# An antibody Fv against a helical face of an EexN family lipoprotein

A tyrosine stands out from one helix of the target, an EexN family lipoprotein from Serratia fonticola, offering both an aromatic face and a hydroxyl group. Near it lie isoleucines, a methionine and small helical residues, bordered by charged side chains. The binder is an antibody Fv of 239 residues.

Target sequence (possibly one domain of the protein): MKLKVMLLIISSILISGCGEEEVKSKQWWIEHPEETVNKYLECKKSGKDTPNCRNISDASIHLSKIHEPMKRIAKEEADKIKKDRGL

Starting design: VH: QVQLVQSGAEVKKPGSSVKVSCKASGGSFSKSLIGWVRQAPGQGLEWVGSVIPLWGRKNYARKFQGRVTITADKSSNIAYMELTSLRFEDTAVYYCARSRGLGDSILAYGLYSAMEVWGQGTTVTVSS VL: QSALTQPPSASGSPGQSVTISCTGTYNDDGDFDFVSWYQQHAGKVPKLMIFEVSKRASGVPDRFSGSKSGNTASLTVSGLQAEDEADYYCSSYDEDDQRIVFGGGTKLTVL

In silico complex, binder last:
Amino acid sequence: MKLKVMLLIISSILISGCGEEEVKSKQWWIEHPEETVNKYLECKKSGKDTPNCRNISDASIHLSKIHEPMKRIAKEEADKIKKDRGL
Amino acid sequence: QVQLVQSGAEVKKPGSSVKVSCKASGGSFSKSLIGWVRQAPGQGLEWVGSVIPLWGRKNYARKFQGRVTITADKSSNIAYMELTSLRFEDTAVYYCARSRGLGDSILAYGLYSAMEVWGQGTTVTVSS
Amino acid sequence: QSALTQPPSASGSPGQSVTISCTGTYNDDGDFDFVSWYQQHAGKVPKLMIFEVSKRASGVPDRFSGSKSGNTASLTVSGLQAEDEADYYCSSYDEDDQRIVFGGGTKLTVL
């Protein structure tokens, strides 16, 4: 009985905490560059089609022109694509 | 082998809408740019817009902003282009095309700018 | 209007070379590093010939070559053959808008 109640509480917390990430606007991501860098790498790795992953695309492109960690990522990605193509 | 197969020809009245589909087979649909290019009779190629399915990232040529919607369904590997408020000038062959270079980057977008694989085209005729 | 200017026509005799230009306008795509060339035979779909200025697409003969100088890219077709008669389009990537732009096209005639 106590173990079943503990499982239900854990399941409720996990469902609440795991399944519903707060959606941030495109402008919010632009204004939070460190969070955007981390989210960009997460979205790239997971390939998941989520509202936040759609929203960070504009922010990531914008930051790739002005924010040094994102500029470095952009250069590294471009260099990898060129290398894979034999450039 | 990568192939793009488009939906069939459409005849539409002015003021209506058209939605053209483009099913991709082979290659990584999600990690490519799917572009839409149209060609009016006797005219050149004109960029309409694009989507990168992995990111849901869309770009529309300024001329089509507000009238075009480009979408992608990663589960079915189908891209769509919907054009609304059709005019006689929208009569064209509409091509879908897939980028050269399959990567997961949206930050190196220029490297995706070459359209390597082309669909057969969908003729859209706008007439009364 | 297209931001890329091509001559409307070009011609050459079999075995000769023809060069088609593609010129960007002021404040066009910056470095002009992402120029592509497409061939389109009458009634056919376009075919990628050249990408990233000078790289040949798979299966494209080496008699097709691309280059650039400043804001002008060039497609050169050497050893001209009858089957090279087609329309040729350049395209570029606009880094400011992250959009693709086509030139107006050049009709190549083999005499």

All structures and outcomes here are computed, with no measured affinity behind them. Numbering is sequential along each chain and follows no antibody scheme. Binder residues are marked VH or VL, and unmarked residues belong to the target.

At the start, CDR-H3 lies against that tyrosine, Tyr40, and reaches along the helix bearing Ala74, Ala78 and Ile81. CDR-H2 contacts the region around Cys43 and Ser57, while VL Glu52 forms a salt bridge with Arg85. In each round a script alters the working design, meaning the best one so far, and the variant is compared with it.

## Round 1: VH L107Y

VH Leu107, in CDR-H3, rests against Tyr40, Ser60, Ile61, Met70, Ile73 and Ala74. With tyrosine in its place, the modelled interaction gets weaker.

No reliable pose emerges, so there are no new contacts to read. A long, rigid ring with a polar tip may fit poorly in this mostly nonpolar pocket. The starting design stays.

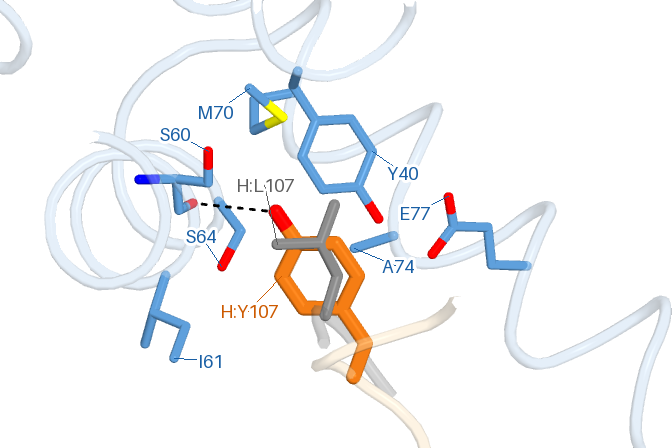
VH L107Y beside Tyr40, Ile61, Met70 and Ala74, with the old side chain in gray, the new one in orange and target residues in blue. These views use one predicted model apiece and draw its polar contacts as dashes; the text counts only contacts that most of the models share.

## Round 2: VH L107I

The same leucine, seated between Tyr40, Ile61 and Met70, becomes its isomer isoleucine. The variant is inferior by the score and is set aside.

Again the binder has no dependable placement. Isoleucine matches leucine in size and greasiness but branches closer to the backbone, which suggests that shape matters here as well as hydrophobicity.

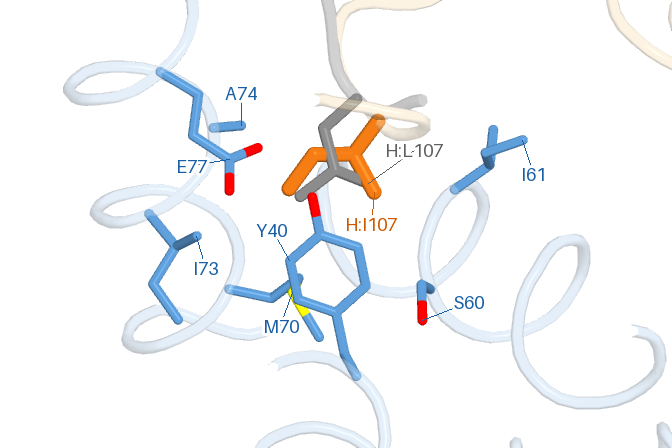
VH L107I among Tyr40, Ser60, Ile61, Met70, Ile73 and Ala74.

## Round 3: VH Y112L

VH Tyr112, further along CDR-H3, only grazes Ile81 and Arg85. Leucine here makes the modelled interaction stronger, and this becomes the working design.

VH Leu112 settles against Ile81, and a compact aliphatic side chain plausibly meets that helix surface more easily than the ring does. The gain comes despite VH Lys31 approaching the like-charged Lys80 and the loss of contacts with Gly47 and Ile61 elsewhere.

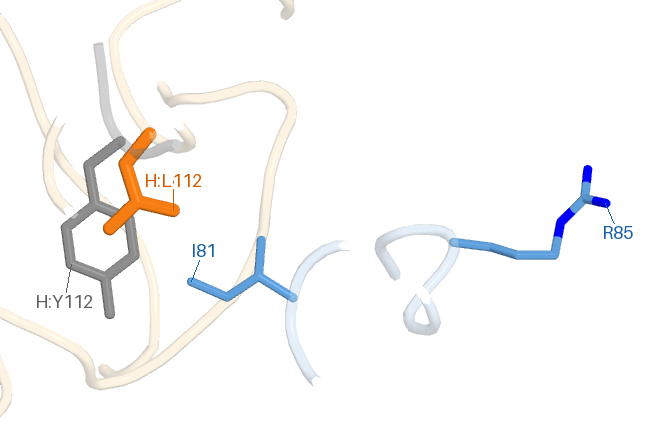
VH Y112L next to Ile81 and Arg85.

## Round 4: VH G101R and VH I106V

Both changes fall in CDR-H3, where VH Gly101 hardly reaches Ile81 and VH Ile106 lies against Tyr40 and Ser57. By the score the pair is superior, and both are carried forward.

VH Arg101 now leans on Ile81, perhaps through the nonpolar stem of its side chain. The smaller VH Val106 keeps Ser57 but gives up Tyr40. Added cover on Ile81 is a possible explanation, though neither change is tested alone.

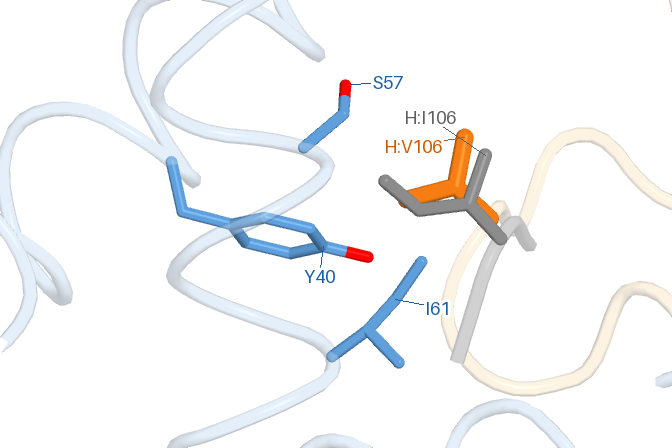
VH I106V with Tyr40, Ser57 and Ile61.

## Round 5: VH L54I, VH L107H and VL E95I

VH Leu54 in CDR-H2 brushes Gly47, VH Leu107 fills the pocket beside Tyr40, and VL Glu95 in CDR-L3 makes marginal contact with Lys65. Replacing all three leaves the modelled interaction much weaker, and none is kept.

The pose shifts. VH His107 hydrogen-bonds to Tyr40 and Ser60 but no longer packs against Ile73, while both new isoleucines only skim the target. VH Trp55 loses Tyr40, VH Arg101 loses Ile81, and the salt bridge from VH Asp104 to Lys44 breaks, although VH Lys74 gains one with Asp49. Burying a polar ring may cost more than its hydrogen bonds repay, but the other changes could share the blame.

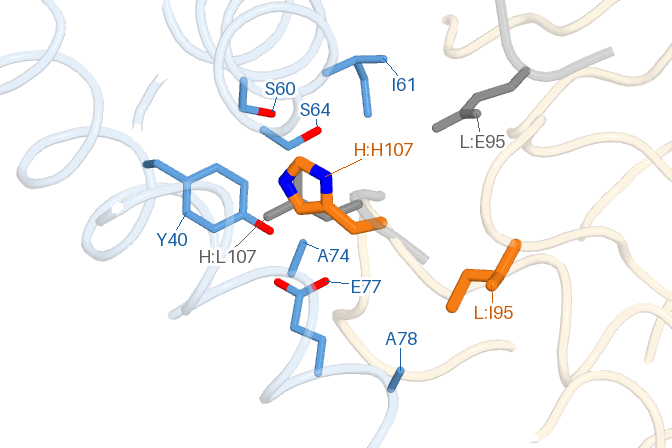
VH L107H and VL E95I, shown with Tyr40, Ser60, Ile61, Glu77 and Ala78.

## Round 6: VH R101Y and VH L107I

VH Arg101 sits on Ile81, and VH Leu107 holds its usual contacts, Met70 among them. This combination is far inferior by the score, so the working design stands.

VH Tyr101 spreads over Ile81, Lys82 and Arg85, while VH Ile107 picks up Glu77 and loses Met70. The salt bridge from VL Asp96 to Lys65 disappears, and VH Arg100 and VL Lys55 come close to positive target residues. Round 2 makes the isoleucine a likely contributor, and the tyrosine's own effect is unresolved.

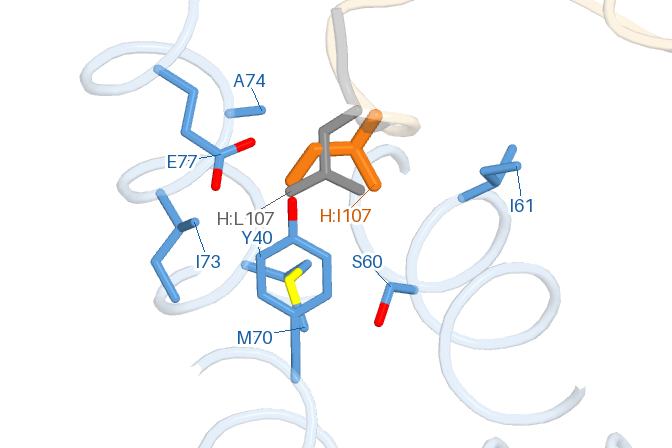
VH L107I with Tyr40, Ile61, Met70, Ile73 and Glu77.

## Round 7: VH L111I and VL D96S

VH Leu111 in CDR-H3 covers Ala78, Ile81 and Lys82, and VL Asp96 in CDR-L3 pairs with Lys65. The modelled interaction weakens sharply with these changes, and both are dropped.

VH Ile111 retains the same partners, but neutral VL Ser96 cannot form the salt bridge and scarcely reaches Lys65. VH Leu107 also slips off Ile73. Either the missing charge pair or a reshaped CDR-H3 could be responsible.

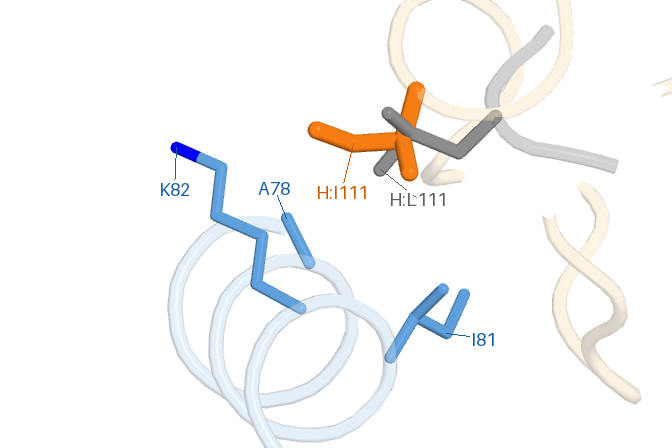
VH L111I against Ala78, Ile81 and Lys82.

## Round 8: VH L54I

VH Leu54, which has only a glancing contact with Gly47, now changes by itself. The score rates the isoleucine variant far inferior, and it is not retained.

No trustworthy pose is found. So faint an original contact does not explain a loss this large, though an effect on the shape of CDR-H2 is conceivable.

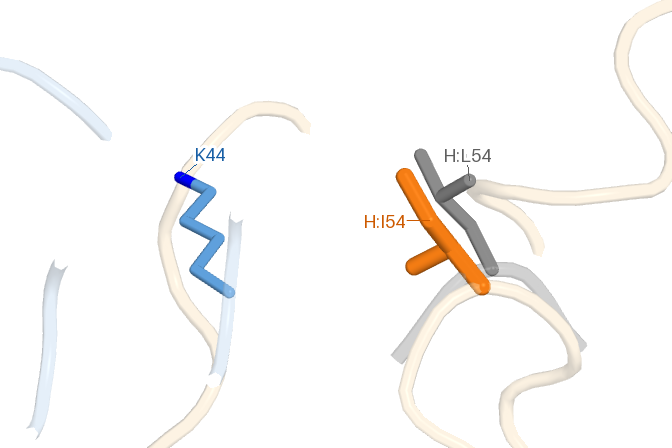
VH L54I near Lys44, with the variant laid onto the earlier design's pose.

## Round 9: VH W55Y

VH Trp55 in CDR-H2 lies across Tyr40, Cys43 and Lys44 and hydrogen-bonds to Ser57. Tyrosine gives a much weaker modelled interaction, so tryptophan stays.

The variant cannot be placed with confidence. A single ring probably cannot cover the same surface as the broad indole, and its hydrogen-bond donor would sit elsewhere.

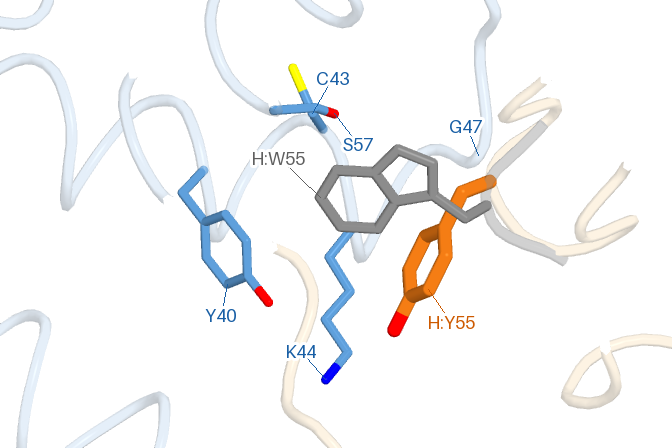
VH W55Y with Tyr40, Cys43, Lys44 and Ser57, the variant being laid onto the earlier design's pose.

## Round 10: VH L54I, VH R57Y and VH V106F

VH Leu54 again just brushes Gly47. VH Arg57, also in CDR-H2, contacts Ser57 and forms a salt bridge with Asp58, while VH Val106 rests on Ser57. Together the changes strengthen the modelled interaction, and all three enter the working design.

In a shifted pose, VH Tyr57 lies over Tyr40, Ser57, Ser60 and Ile61. VH Phe106 meets Tyr40 and makes a backbone hydrogen bond to Glu77, while VH Ile54 remains peripheral. VH Lys74 gains a salt bridge with Asp49, but those to Asp58 and Lys44 are gone, and VH Arg101 leaves Ile81.

Aromatic packing around Tyr40 may outweigh those losses, though no change can be credited individually. VH L54I, so costly alone, is evidently tolerated in this setting.

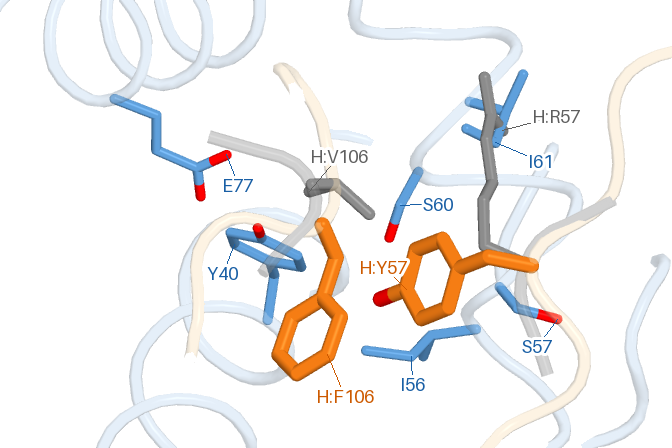
VH R57Y and VH V106F around Tyr40, Ser57, Ile61 and Glu77, with the old binder laid onto the new pose.

## Round 11: VH Y57V, VH L112K and VL E52Y

VH Tyr57 spans Tyr40, Ser57, Ser60 and Ile61, VH Leu112 rests on Ile81, and VL Glu52 in CDR-L2 pairs with Arg85. The result is far inferior by the score and is discarded.

The pose moves again. VH Val57 reaches only Ser57, VH Lys112 finds no lasting partner, and VL Tyr52 lies against Lys82 with no salt bridge. Each change removes a contact that could matter, and a lysine near Lys82 and Arg85 may also be repelled, so the loss cannot be pinned on one.

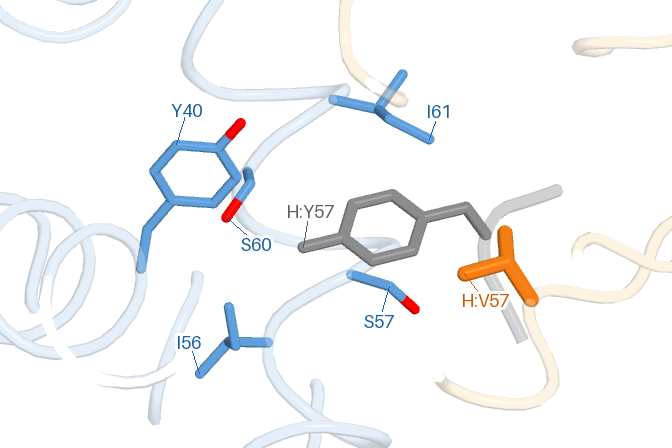
VH Y57V beside Tyr40, Ser57, Ser60 and Ile61.

## Round 12: VL Q98D

VL Gln98 in CDR-L3 hydrogen-bonds to Ser64 and lies against Lys65. With aspartate the modelled interaction grows stronger, and the change is adopted.

VL Asp98 itself makes only faint contact with Ile61. Further away, VH Leu112 gains Arg85, and VL Lys55 hydrogen-bonds to that residue's backbone. The local contacts do not explain the gain, which may reflect a subtle reseating or a favorable charge near Lys65.

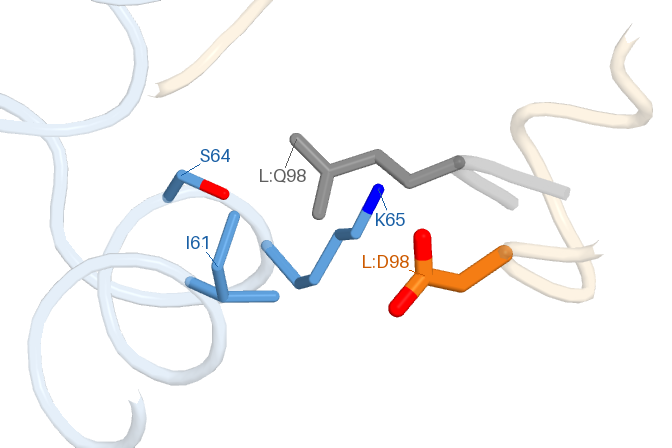
VL Q98D near Ile61, Ser64 and Lys65.

## Round 13: VH S105A

VH Ser105 in CDR-H3 sits against Glu77 and Ile81. Alanine leaves the score about level, and serine is retained.

VH Ala105 touches the same residues, suggesting that the hydroxyl contributes little in this pose.

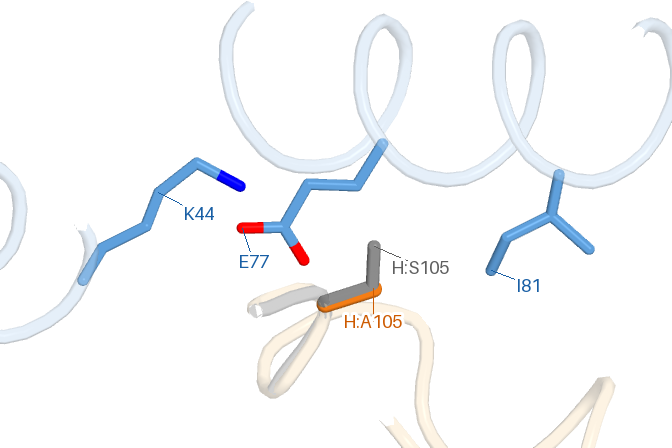
VH S105A with Lys44, Glu77 and Ile81.

## Round 14: VH Y57V

VH Tyr57, which now contacts Ser57 and Ile61, becomes valine with no accompanying change. The modelled interaction is far weaker, and the tyrosine stays.

VH Val57 falls short of packing on either partner. VH Phe106 also loses Tyr40 and Ser57, and VH Asp104 loses its backbone hydrogen bond with Lys44. A new salt bridge from VL Asp98 to Lys65 does not compensate. The tyrosine ring probably both covers the helix and supports the neighboring phenylalanine.

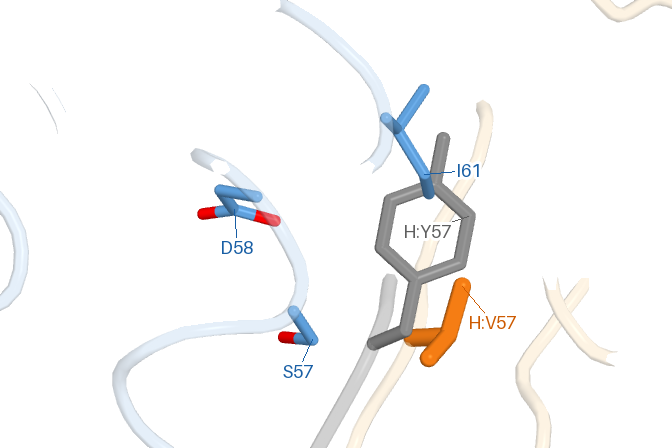
VH Y57V next to Ser57, Asp58 and Ile61.

## Round 15: VH I54R

VH Ile54 now rests on Asp49, in a target loop. Arginine comes out roughly even by the score, so the working design is unchanged.

VH Arg54 hydrogen-bonds to the backbone of Cys43 and Lys48. Meanwhile VH Asp104 loses its hydrogen bond with Lys44, and VL Phe34 leaves Ile81 and Leu87. The gains and losses may simply cancel.

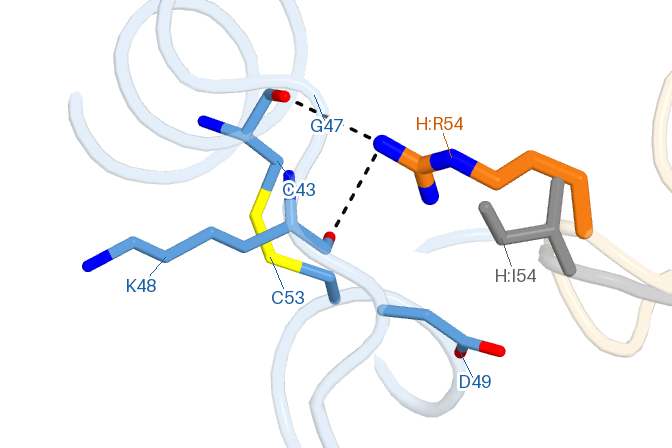
VH I54R with Cys43, Gly47, Lys48 and Asp49.

## The final design

The best design is the one from round 12, carrying VH L54I, R57Y, G101R, I106F and Y112L together with VL Q98D. It is far superior to the start by the score, and its interface is predicted with confidence.

Final sequence: VH: QVQLVQSGAEVKKPGSSVKVSCKASGGSFSKSLIGWVRQAPGQGLEWVGSVIPIWGYKNYARKFQGRVTITADKSSNIAYMELTSLRFEDTAVYYCARSRRLGDSFLAYGLLSAMEVWGQGTTVTVSS VL: QSALTQPPSASGSPGQSVTISCTGTYNDDGDFDFVSWYQQHAGKVPKLMIFEVSKRASGVPDRFSGSKSGNTASLTVSGLQAEDEADYYCSSYDEDDDRIVFGGGTKLTVL

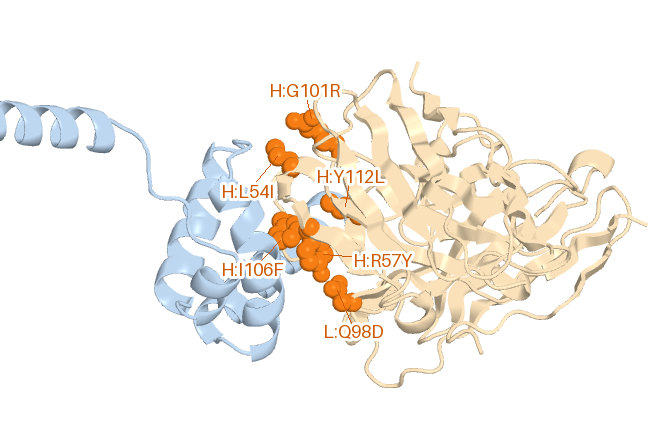
The whole final complex, with the target in pale blue, the binder in pale orange and side chains that differ from the start as orange spheres.

## What this target wants

The predictions favor a hydrophobic anchor surrounded by aromatic side chains. Leucine at VH 107 fills the pocket formed by Tyr40, Ile61, Met70, Ile73 and Ala74, and every variant replacing it fares worse. Nearby, VH Trp55, VH Tyr57 and VH Phe106 cover Tyr40, Ser57 and Ile61 between them. Single changes support the tryptophan and tyrosine, whereas the phenylalanine is tested only in combination.

Along the helix bearing Ile81, the models favor leucine over tyrosine at VH 112 and retain leucine at VH 111. Glu77 takes hydrogen bonds from the CDR-H3 backbone, and VH 105 accepts serine or alanine. At the rim, opposite charges appear useful, with VL Glu52 facing Arg85, VH Lys74 facing Asp49 and an acidic CDR-L3 near Lys65, although no salt bridge is tested in isolation.

The predictions argue against smaller side chains at VH 55 or VH 57 and against tyrosine, isoleucine or, less certainly, histidine at VH 107. They also warn against assuming that a leucine-to-isoleucine swap is harmless, or that an added hydrogen bond will make up for lost packing.